Antibody Fv design against a RelE/ParE family toxin

The starting design is an antibody Fv that sits across helices, strands and loops of its target, a type II toxin-antitoxin system RelE/ParE family toxin from Bacteroidota (possibly a single domain of it). The structures and outcomes described here are model predictions, with no experimental measurement behind them.

Target sequence: MFFKRIDKAILSLEEEPRPIGCIKLKSSSNLYRIRVGAYRIVYLINDTLRSVDLRLVEHRKQAYNRK

Starting design: VH: QVQLVESGGGVVQPGRSLRLSCAASGFTFSENDMHWVRQAPGKGLEWVALIEYDGKYKYYADSVKGRFTISRDNSKNTVYLQVNTLRAEDTALYYCARELIGLFSSSGNTLDYWGQGTLVTVSS VL: QSVLTQPPSVSAAPGQMVTISCSGSSSDLERNGVSWYQHLPGTAPKLLIYDNNRRASGIPDRFSGSKSGTSVTLGITGLQTGDEADYYCGTTEDSSDSPVFGGGTKLTVL

Predicted structure:
Amino acid sequence: MFFKRIDKAILSLEEEPRPIGCIKLKSSSNLYRIRVGAYRIVYLINDTLRSVDLRLVEHRKQAYNRK
Amino acid sequence: QVQLVESGGGVVQPGRSLRLSCAASGFTFSENDMHWVRQAPGKGLEWVALIEYDGKYKYYADSVKGRFTISRDNSKNTVYLQVNTLRAEDTALYYCARELIGLFSSSGNTLDYWGQGTLVTVSS
Amino acid sequence: QSVLTQPPSVSAAPGQMVTISCSGSSSDLERNGVSWYQHLPGTAPKLLIYDNNRRASGIPDRFSGSKSGTSVTLGITGLQTGDEADYYCGTTEDSSDSPVFGGGTKLTVL
Repeated sequence: MFFKRIDKAILSLEEEPRPIGCIKLKSSSNLYRIRVGAYRIVYLINDTLRSVDLRLVEHRKQAYNRK
Repeated sequence: QVQLVESGGGVVQPGRSLRLSCAASGFTFSENDMHWVRQAPGKGLEWVALIEYDGKYKYYADSVKGRFTISRDNSKNTVYLQVNTLRAEDTALYYCARELIGLFSSSGNTLDYWGQGTLVTVSS
Repeated sequence: QSVLTQPPSVSAAPGQMVTISCSGSSSDLERNGVSWYQHLPGTAPKLLIYDNNRRASGIPDRFSGSKSGTSVTLGITGLQTGDEADYYCGTTEDSSDSPVFGGGTKLTVL
């Protein structure tokens, strides 16, 4: 099921917040992006607390429909 | 093991239609997004369309939007491409390809297994 | 026209090493991973590398990929006559989340 993949990804990010395939979106912040299937997931890393904060989950169809 | 076999190509006149098929085996077909990619004679690879694993969402290159329709039948492990209003520039070898499933990926749209292709020739 | 630019051809002798470059927009290449495909004449295309530098299953370690900023390369060491093929880079167009390919590079092994 789709939720299982996203939940598994979140748990993995808690253990390794900068996995292979993550992209840093801004040089001045800890804002990152990864992909899980058709979804882009944008998150913030707090290195002091060793935690991640999900900021956006966007499906491919949303990107495709914008232009 | 993983096998994708395209069929339905042929020689047709401009304005005609064809239905291409891709029969899949060796994996759980209903879990994978599927793509069509074509290669015109003497040219490189061009992405054409994709359909999500459950058939809910479909995406097309601008060059074929409105003329081509991708579909799938998960009970038959088959993906289809209906190619309508064919033009000379649609002449190409049409490949079916499977999208890689992974927990994390920065690339998306990674095509890990391809078929041998089916040839469409549009000739007047 | 290809969004990704590759040299049209490269050549080297058996046992030697070659690199193939791939260039394109910074928004695509800095924000999306790159894949490499081998297309031997008369066969299905084959995935070599994905996510910039990860080898696909069954691909020997003499094939390698790298990305630094917008500088993207495929490296092939220990060239064999069976490596003679067309090589394509691929990525995702960031704005549309759609696949794009380079124009291809013909490798000749002399």

Numbering runs sequentially along each chain, and residues without a chain label belong to the target. Heavy-chain CDR-H2 lies against His59 and the helical residues Arg60, Lys61 and Tyr64. CDR-H3 reaches Arg60 too, and sets heavy-chain Phe104 among Ala9, Ser12, Leu13, Pro19 and Ile34. Light-chain aspartates form salt bridges with Arg33, Arg35 and Arg60. This design is the current lead until a step improves on it.

Step 1, heavy-chain E52D/G102L, is predicted to be deleterious. In the lead, heavy-chain Glu52 hydrogen-bonds to His59, while heavy-chain Gly102 only grazes Arg5. The variant has no reliable pose, so the effects of shortening the acid and enlarging the glycine cannot be separated.

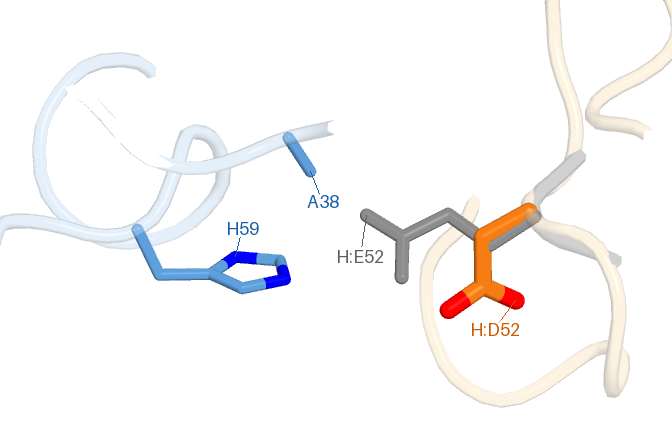
Heavy-chain E52D near Ala38 and His59, overlaid on the earlier design's pose, with the old side chain gray, the new one orange and target residues blue. These views use one predicted model apiece and draw its polar contacts as dashes; the description keeps to bonds found in a majority of the models.

Step 2, heavy-chain Y57E, is predicted to be neutral. The CDR-H2 tyrosine rests against His59 and Lys61. Glutamate gives up His59 but forms a salt bridge with Lys61, while heavy-chain Lys58 loses its backbone hydrogen bond to that lysine. Gains and losses appear to cancel, and the lead stays.

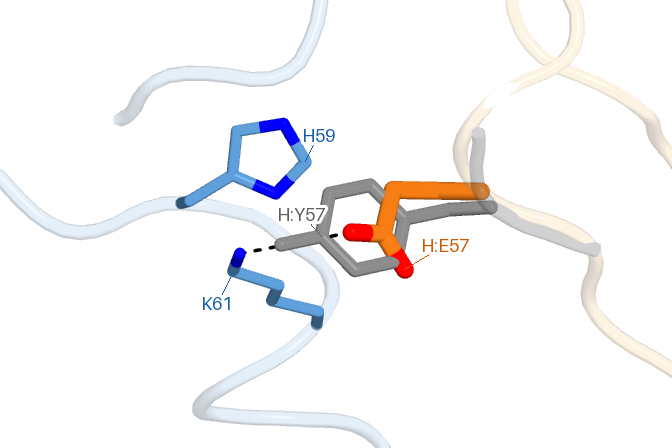
Heavy-chain Y57E with His59 and Lys61.

With heavy-chain Y57H and light-chain E93L in step 3, the modelled interface is about as good as before. Histidine keeps the ring contacts with His59 and Lys61, and light-chain position 93 has no persistent contact with either side chain. Both positions seem tolerant, but neither mutation is kept.

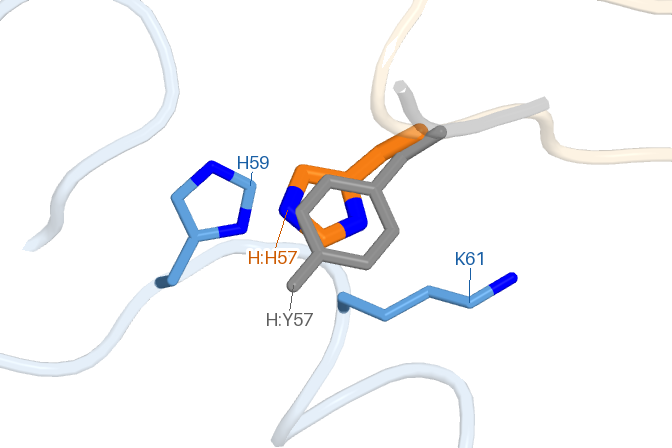
Heavy-chain Y57H with His59 and Lys61.

Step 4, heavy-chain Y59L, makes the design less likely to bind, by the model. This CDR-H2 tyrosine lies against Arg60, Lys61 and Tyr64 and hydrogen-bonds to the Lys61 backbone. The variant cannot be placed with confidence, plausibly because leucine has neither the flat ring nor the hydroxyl.

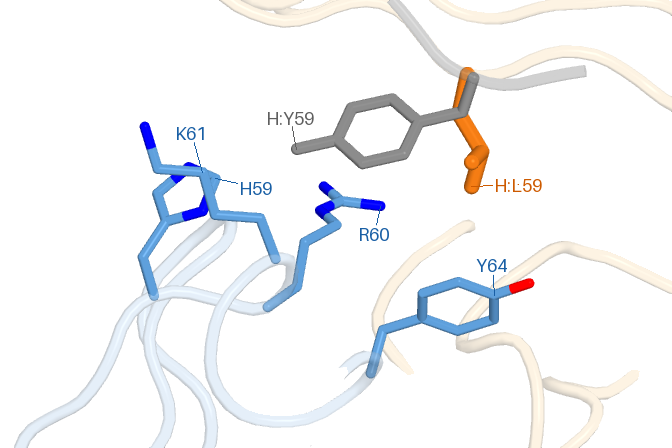
Heavy-chain Y59L with His59, Arg60, Lys61 and Tyr64.

In step 5, heavy-chain E99D/F104Y, the modelled interface deteriorates and the pose becomes uncertain. Heavy-chain Glu99 forms a salt bridge with Arg60, which a shorter acid may struggle to reach. Tyrosine also brings a hydroxyl to the largely nonpolar patch that holds heavy-chain Phe104. Either CDR-H3 mutation could be responsible.

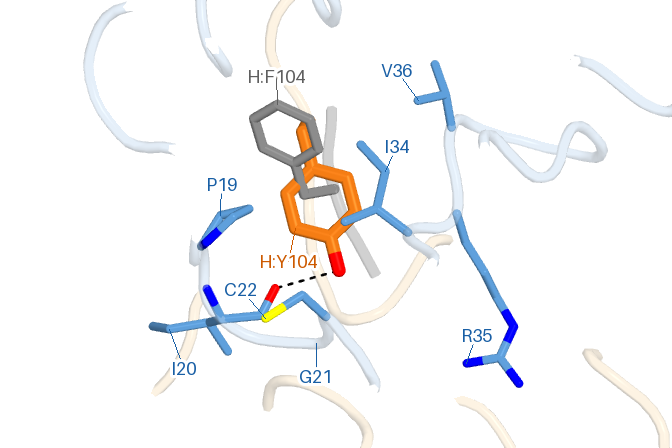
Heavy-chain F104Y among Pro19, Ile20, Gly21, Cys22, Ile34, Arg35 and Val36.

Light-chain N32Q, in step 6, is predicted to be deleterious. The CDR-L1 asparagine hydrogen-bonds to Arg35 on a target strand. Glutamine offers the same amide on a longer arm, yet gives no dependable pose, suggesting that length matters here.

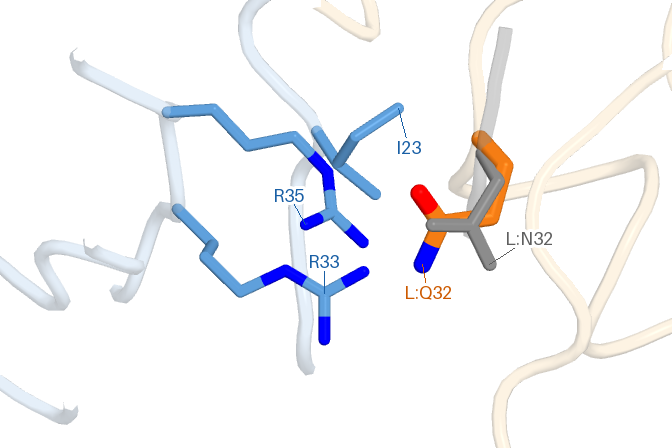
Light-chain N32Q near Ile23, Arg33 and Arg35, overlaid on the earlier design's pose.

Step 7 introduces heavy-chain D33T/S105N, and the model rates binding less likely. Heavy-chain Asp33 sits at the fringe of Arg60, and heavy-chain Ser105 pairs backbone to backbone with Arg35. Removing a nearby negative charge or crowding that pairing might hurt, but without a settled pose the cause stays open.

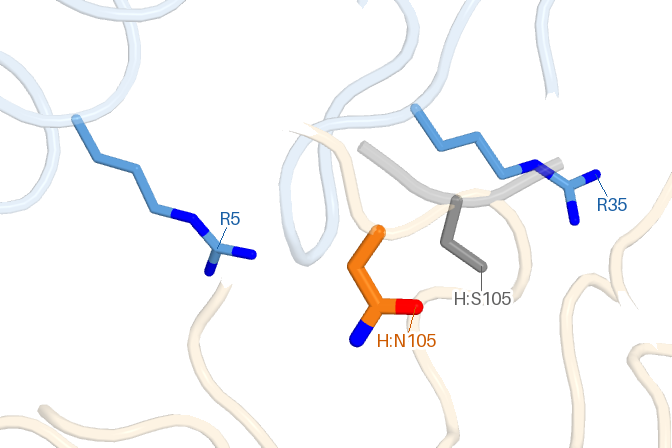
Heavy-chain S105N with Arg5 and Arg35.

Step 8, heavy-chain E99K with light-chain S95A, is predicted to be strongly deleterious. Lysine puts a positive charge where glutamate paired with Arg60, whereas light-chain Ser95 only brushes Ala63. No clear pose emerges. Repulsion is the likelier explanation, though the charge reversal is not tried alone.

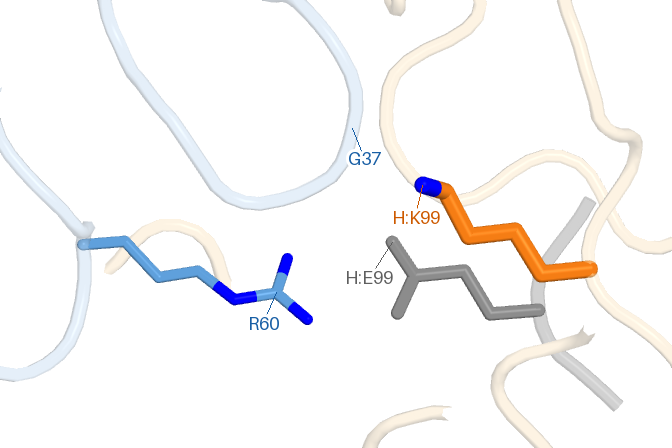
Heavy-chain E99K with Gly37 and Arg60.

In step 9, heavy-chain G102L with light-chain R31L, the modelled interface improves. Heavy-chain Leu102 only skims Arg5 and Gly37, and light-chain Leu31 keeps the backbone hydrogen bond to Arg33. Nearby, heavy-chain Phe104 gains contact with Val36, while light-chain Asn32 loses its bond to Arg35. Removing an arginine beside Arg33 may ease repulsion, but neither mutation can be credited alone. Both are carried into the current lead.

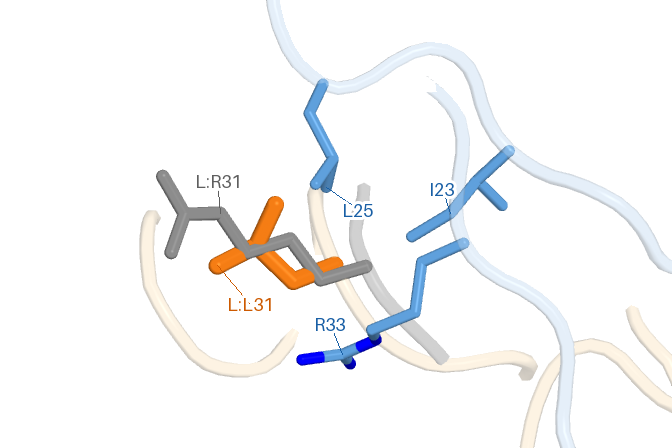
Light-chain R31L with Ile23, Leu25 and Arg33.

The modelled interface deteriorates sharply in step 10, heavy-chain Y59E/S107Y, leaving no trustworthy pose. Heavy-chain Ser107 has only marginal contact with Arg35, so there may be little to gain from a large ring there. Glutamate might seem suited to Arg60 and Lys61, but like leucine it cannot reproduce the broad packing of heavy-chain Tyr59. Both mutations may contribute.

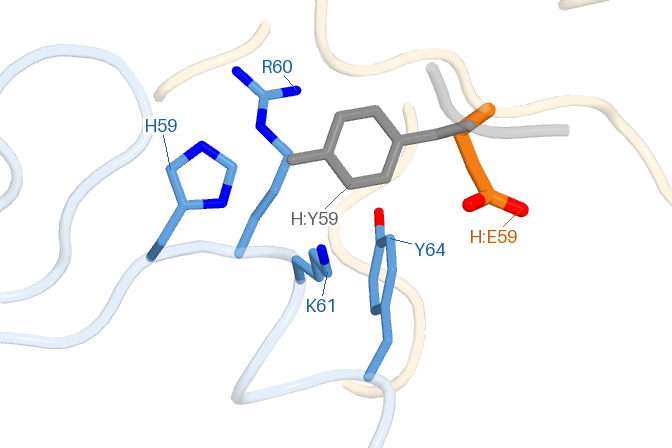
Heavy-chain Y59E with His59, Arg60, Lys61 and Tyr64.

Step 11 combines heavy-chain Y59W with light-chain L31Y and is much less likely to bind, by the model, which cannot position it reliably. Tryptophan is aromatic, but larger than tyrosine and without its hydroxyl, so it may not preserve the bond to Lys61. The light-chain tyrosine adds bulk beside the backbone bond to Arg33 and could share the blame.

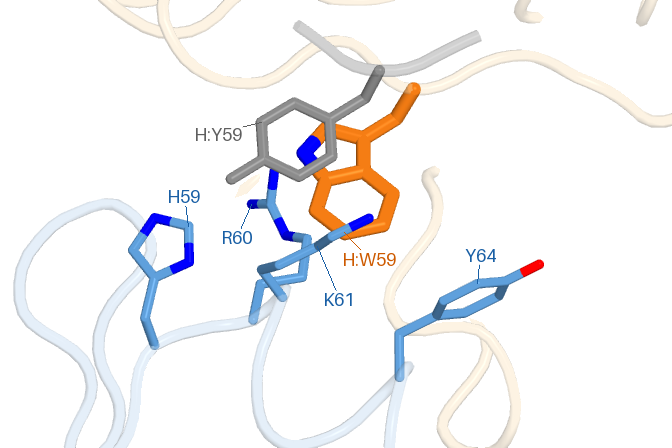
Heavy-chain Y59W with His59, Arg60, Lys61 and Tyr64.

Heavy-chain N109K with light-chain D51N, in step 12, is predicted to be highly deleterious. Heavy-chain Asn109 hydrogen-bonds to Arg60, while light-chain Asp51 has no lasting contact. The pose is unresolved, but both mutations make the Fv more positive, which probably suits this basic surface poorly.

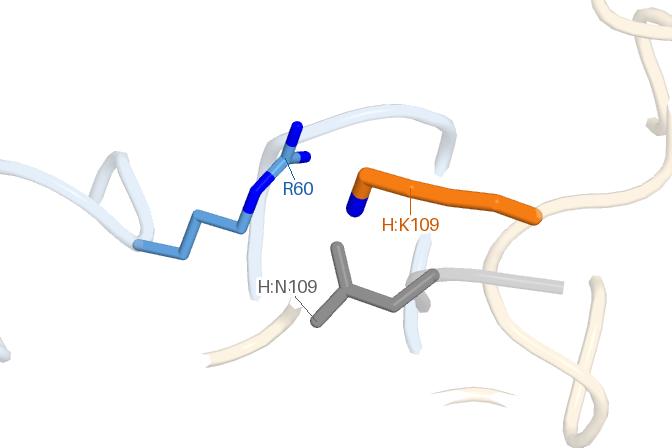
Heavy-chain N109K with Arg60.

Step 13, light-chain S96Y, is predicted to be beneficial. The CDR-L3 serine contacts Lys67 at the end of the target chain. Tyrosine lies against Arg66 as well, and neighbouring light-chain Ser95 gains a backbone hydrogen bond to Arg66. A ring can pack along these long basic side chains, which likely steadies this edge of the interface. The mutation joins the current lead.

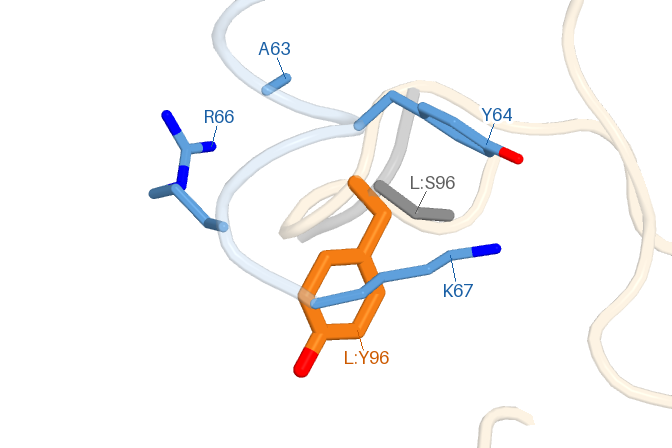
Light-chain S96Y with Ala63, Tyr64, Arg66 and Lys67.

With light-chain S98K in step 14, the modelled interface deteriorates markedly. The serine just reaches Lys67, whereas lysine makes no stable contact. Heavy-chain Glu52 gains bonds to His59 and Arg60, and heavy-chain Lys65 to Tyr64. However, the salt bridge from heavy-chain Asp62 to Lys67 disappears, as do the contacts of heavy-chain Lys58 with Lys61 and heavy-chain Phe104 with Val36. A positive charge near Lys67 may unsettle the fit.

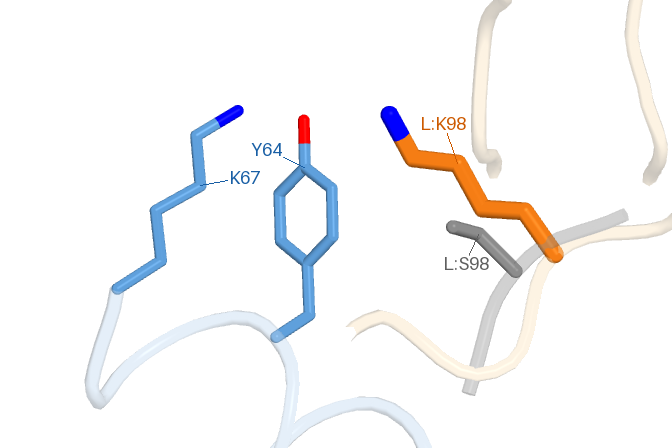
Light-chain S98K with Tyr64 and Lys67.

Step 15, heavy-chain E52D/I101F, is more likely to bind, by the model. Heavy-chain Glu52 is by now only peripheral to Ala38 and His59, and aspartate likewise engages little. Heavy-chain Ile101 has no consistent contact, but phenylalanine reaches the helical residues Phe2 and Arg5. This aromatic packing plausibly outweighs the lost contacts of heavy-chain Leu103 with Lys8 and heavy-chain Phe104 with Ser12, and the lost salt bridge from light-chain Asp97 to Arg60. Neither mutation is isolated, and both are kept. Since both mutations from step 1 are now in the lead, their effects seem to depend on context.

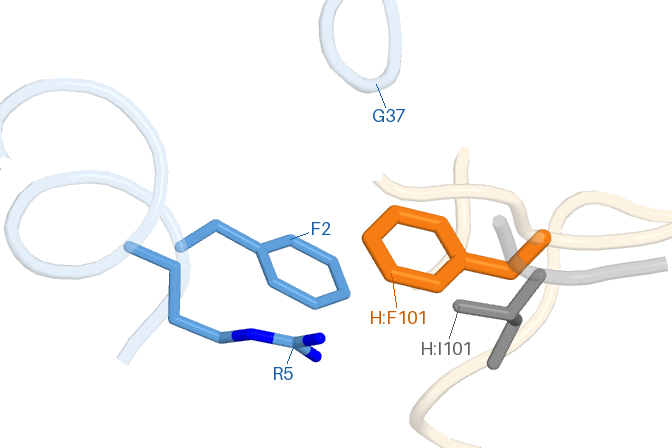
Heavy-chain I101F with Phe2, Arg5 and Gly37.

Step 16, heavy-chain L103I with light-chain Y96S, is predicted to be strongly deleterious. Leucine packs against Ala9, which isoleucine hardly reaches. The restored serine lets go of Arg66 and Lys67, and the bonds from light-chain Ser95 to Arg66, heavy-chain Tyr60 to Tyr64 and heavy-chain Asp62 to Lys67 vanish. A new backbone bond between heavy-chain Phe104 and Arg35 does not compensate. Step 13 suggests that losing the tyrosine explains at least part of the drop.

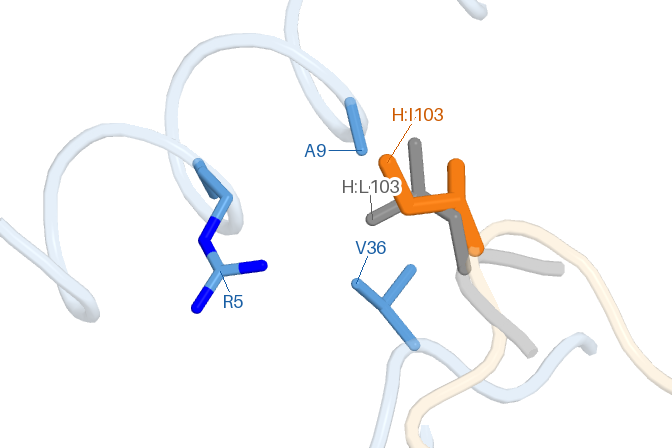
Heavy-chain L103I with Arg5, Ala9 and Val36.

The best design is the lead from step 15, carrying heavy-chain E52D/I101F/G102L and light-chain R31L/S96Y. It is predicted to be far better than the start, with moderate confidence in its interface.

Final design: VH: QVQLVESGGGVVQPGRSLRLSCAASGFTFSENDMHWVRQAPGKGLEWVALIDYDGKYKYYADSVKGRFTISRDNSKNTVYLQVNTLRAEDTALYYCARELFLLFSSSGNTLDYWGQGTLVTVSS VL: QSVLTQPPSVSAAPGQMVTISCSGSSSDLELNGVSWYQHLPGTAPKLLIYDNNRRASGIPDRFSGSKSGTSVTLGITGLQTGDEADYYCGTTEDSYDSPVFGGGTKLTVL

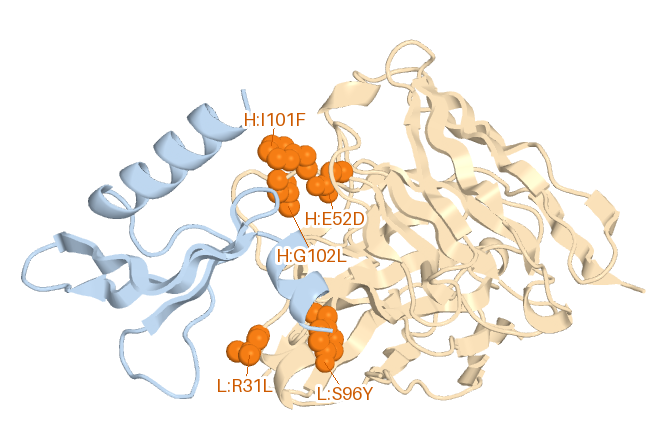
The whole final complex, with the target pale blue, the binder pale orange and side chains that differ from the start as orange spheres.

The predictions favor a binder that meets this basic surface with acids and aromatic rings. In the final model, heavy-chain Asp33 and Glu99 pair with Arg60, heavy-chain Asp62 with Lys67, and light-chain Asp94 and Asp97 with Arg33, Arg35 and Arg40. Favored rings are heavy-chain Tyr59 against Arg60, Lys61 and Tyr64, light-chain Tyr96 against Arg66 and Lys67, and, with less direct evidence, heavy-chain Phe101 against Phe2 and Arg5. Heavy-chain Leu103 and Phe104 cover the nonpolar patch around Ala9, while heavy-chain Ser105 and light-chain Leu31 hold the strand through backbone bonds. Heavy-chain position 57 accepts varied side chains. The predictions argue against replacing heavy-chain Tyr59, lengthening light-chain Asn32, or placing lysines near Arg60 or Lys67.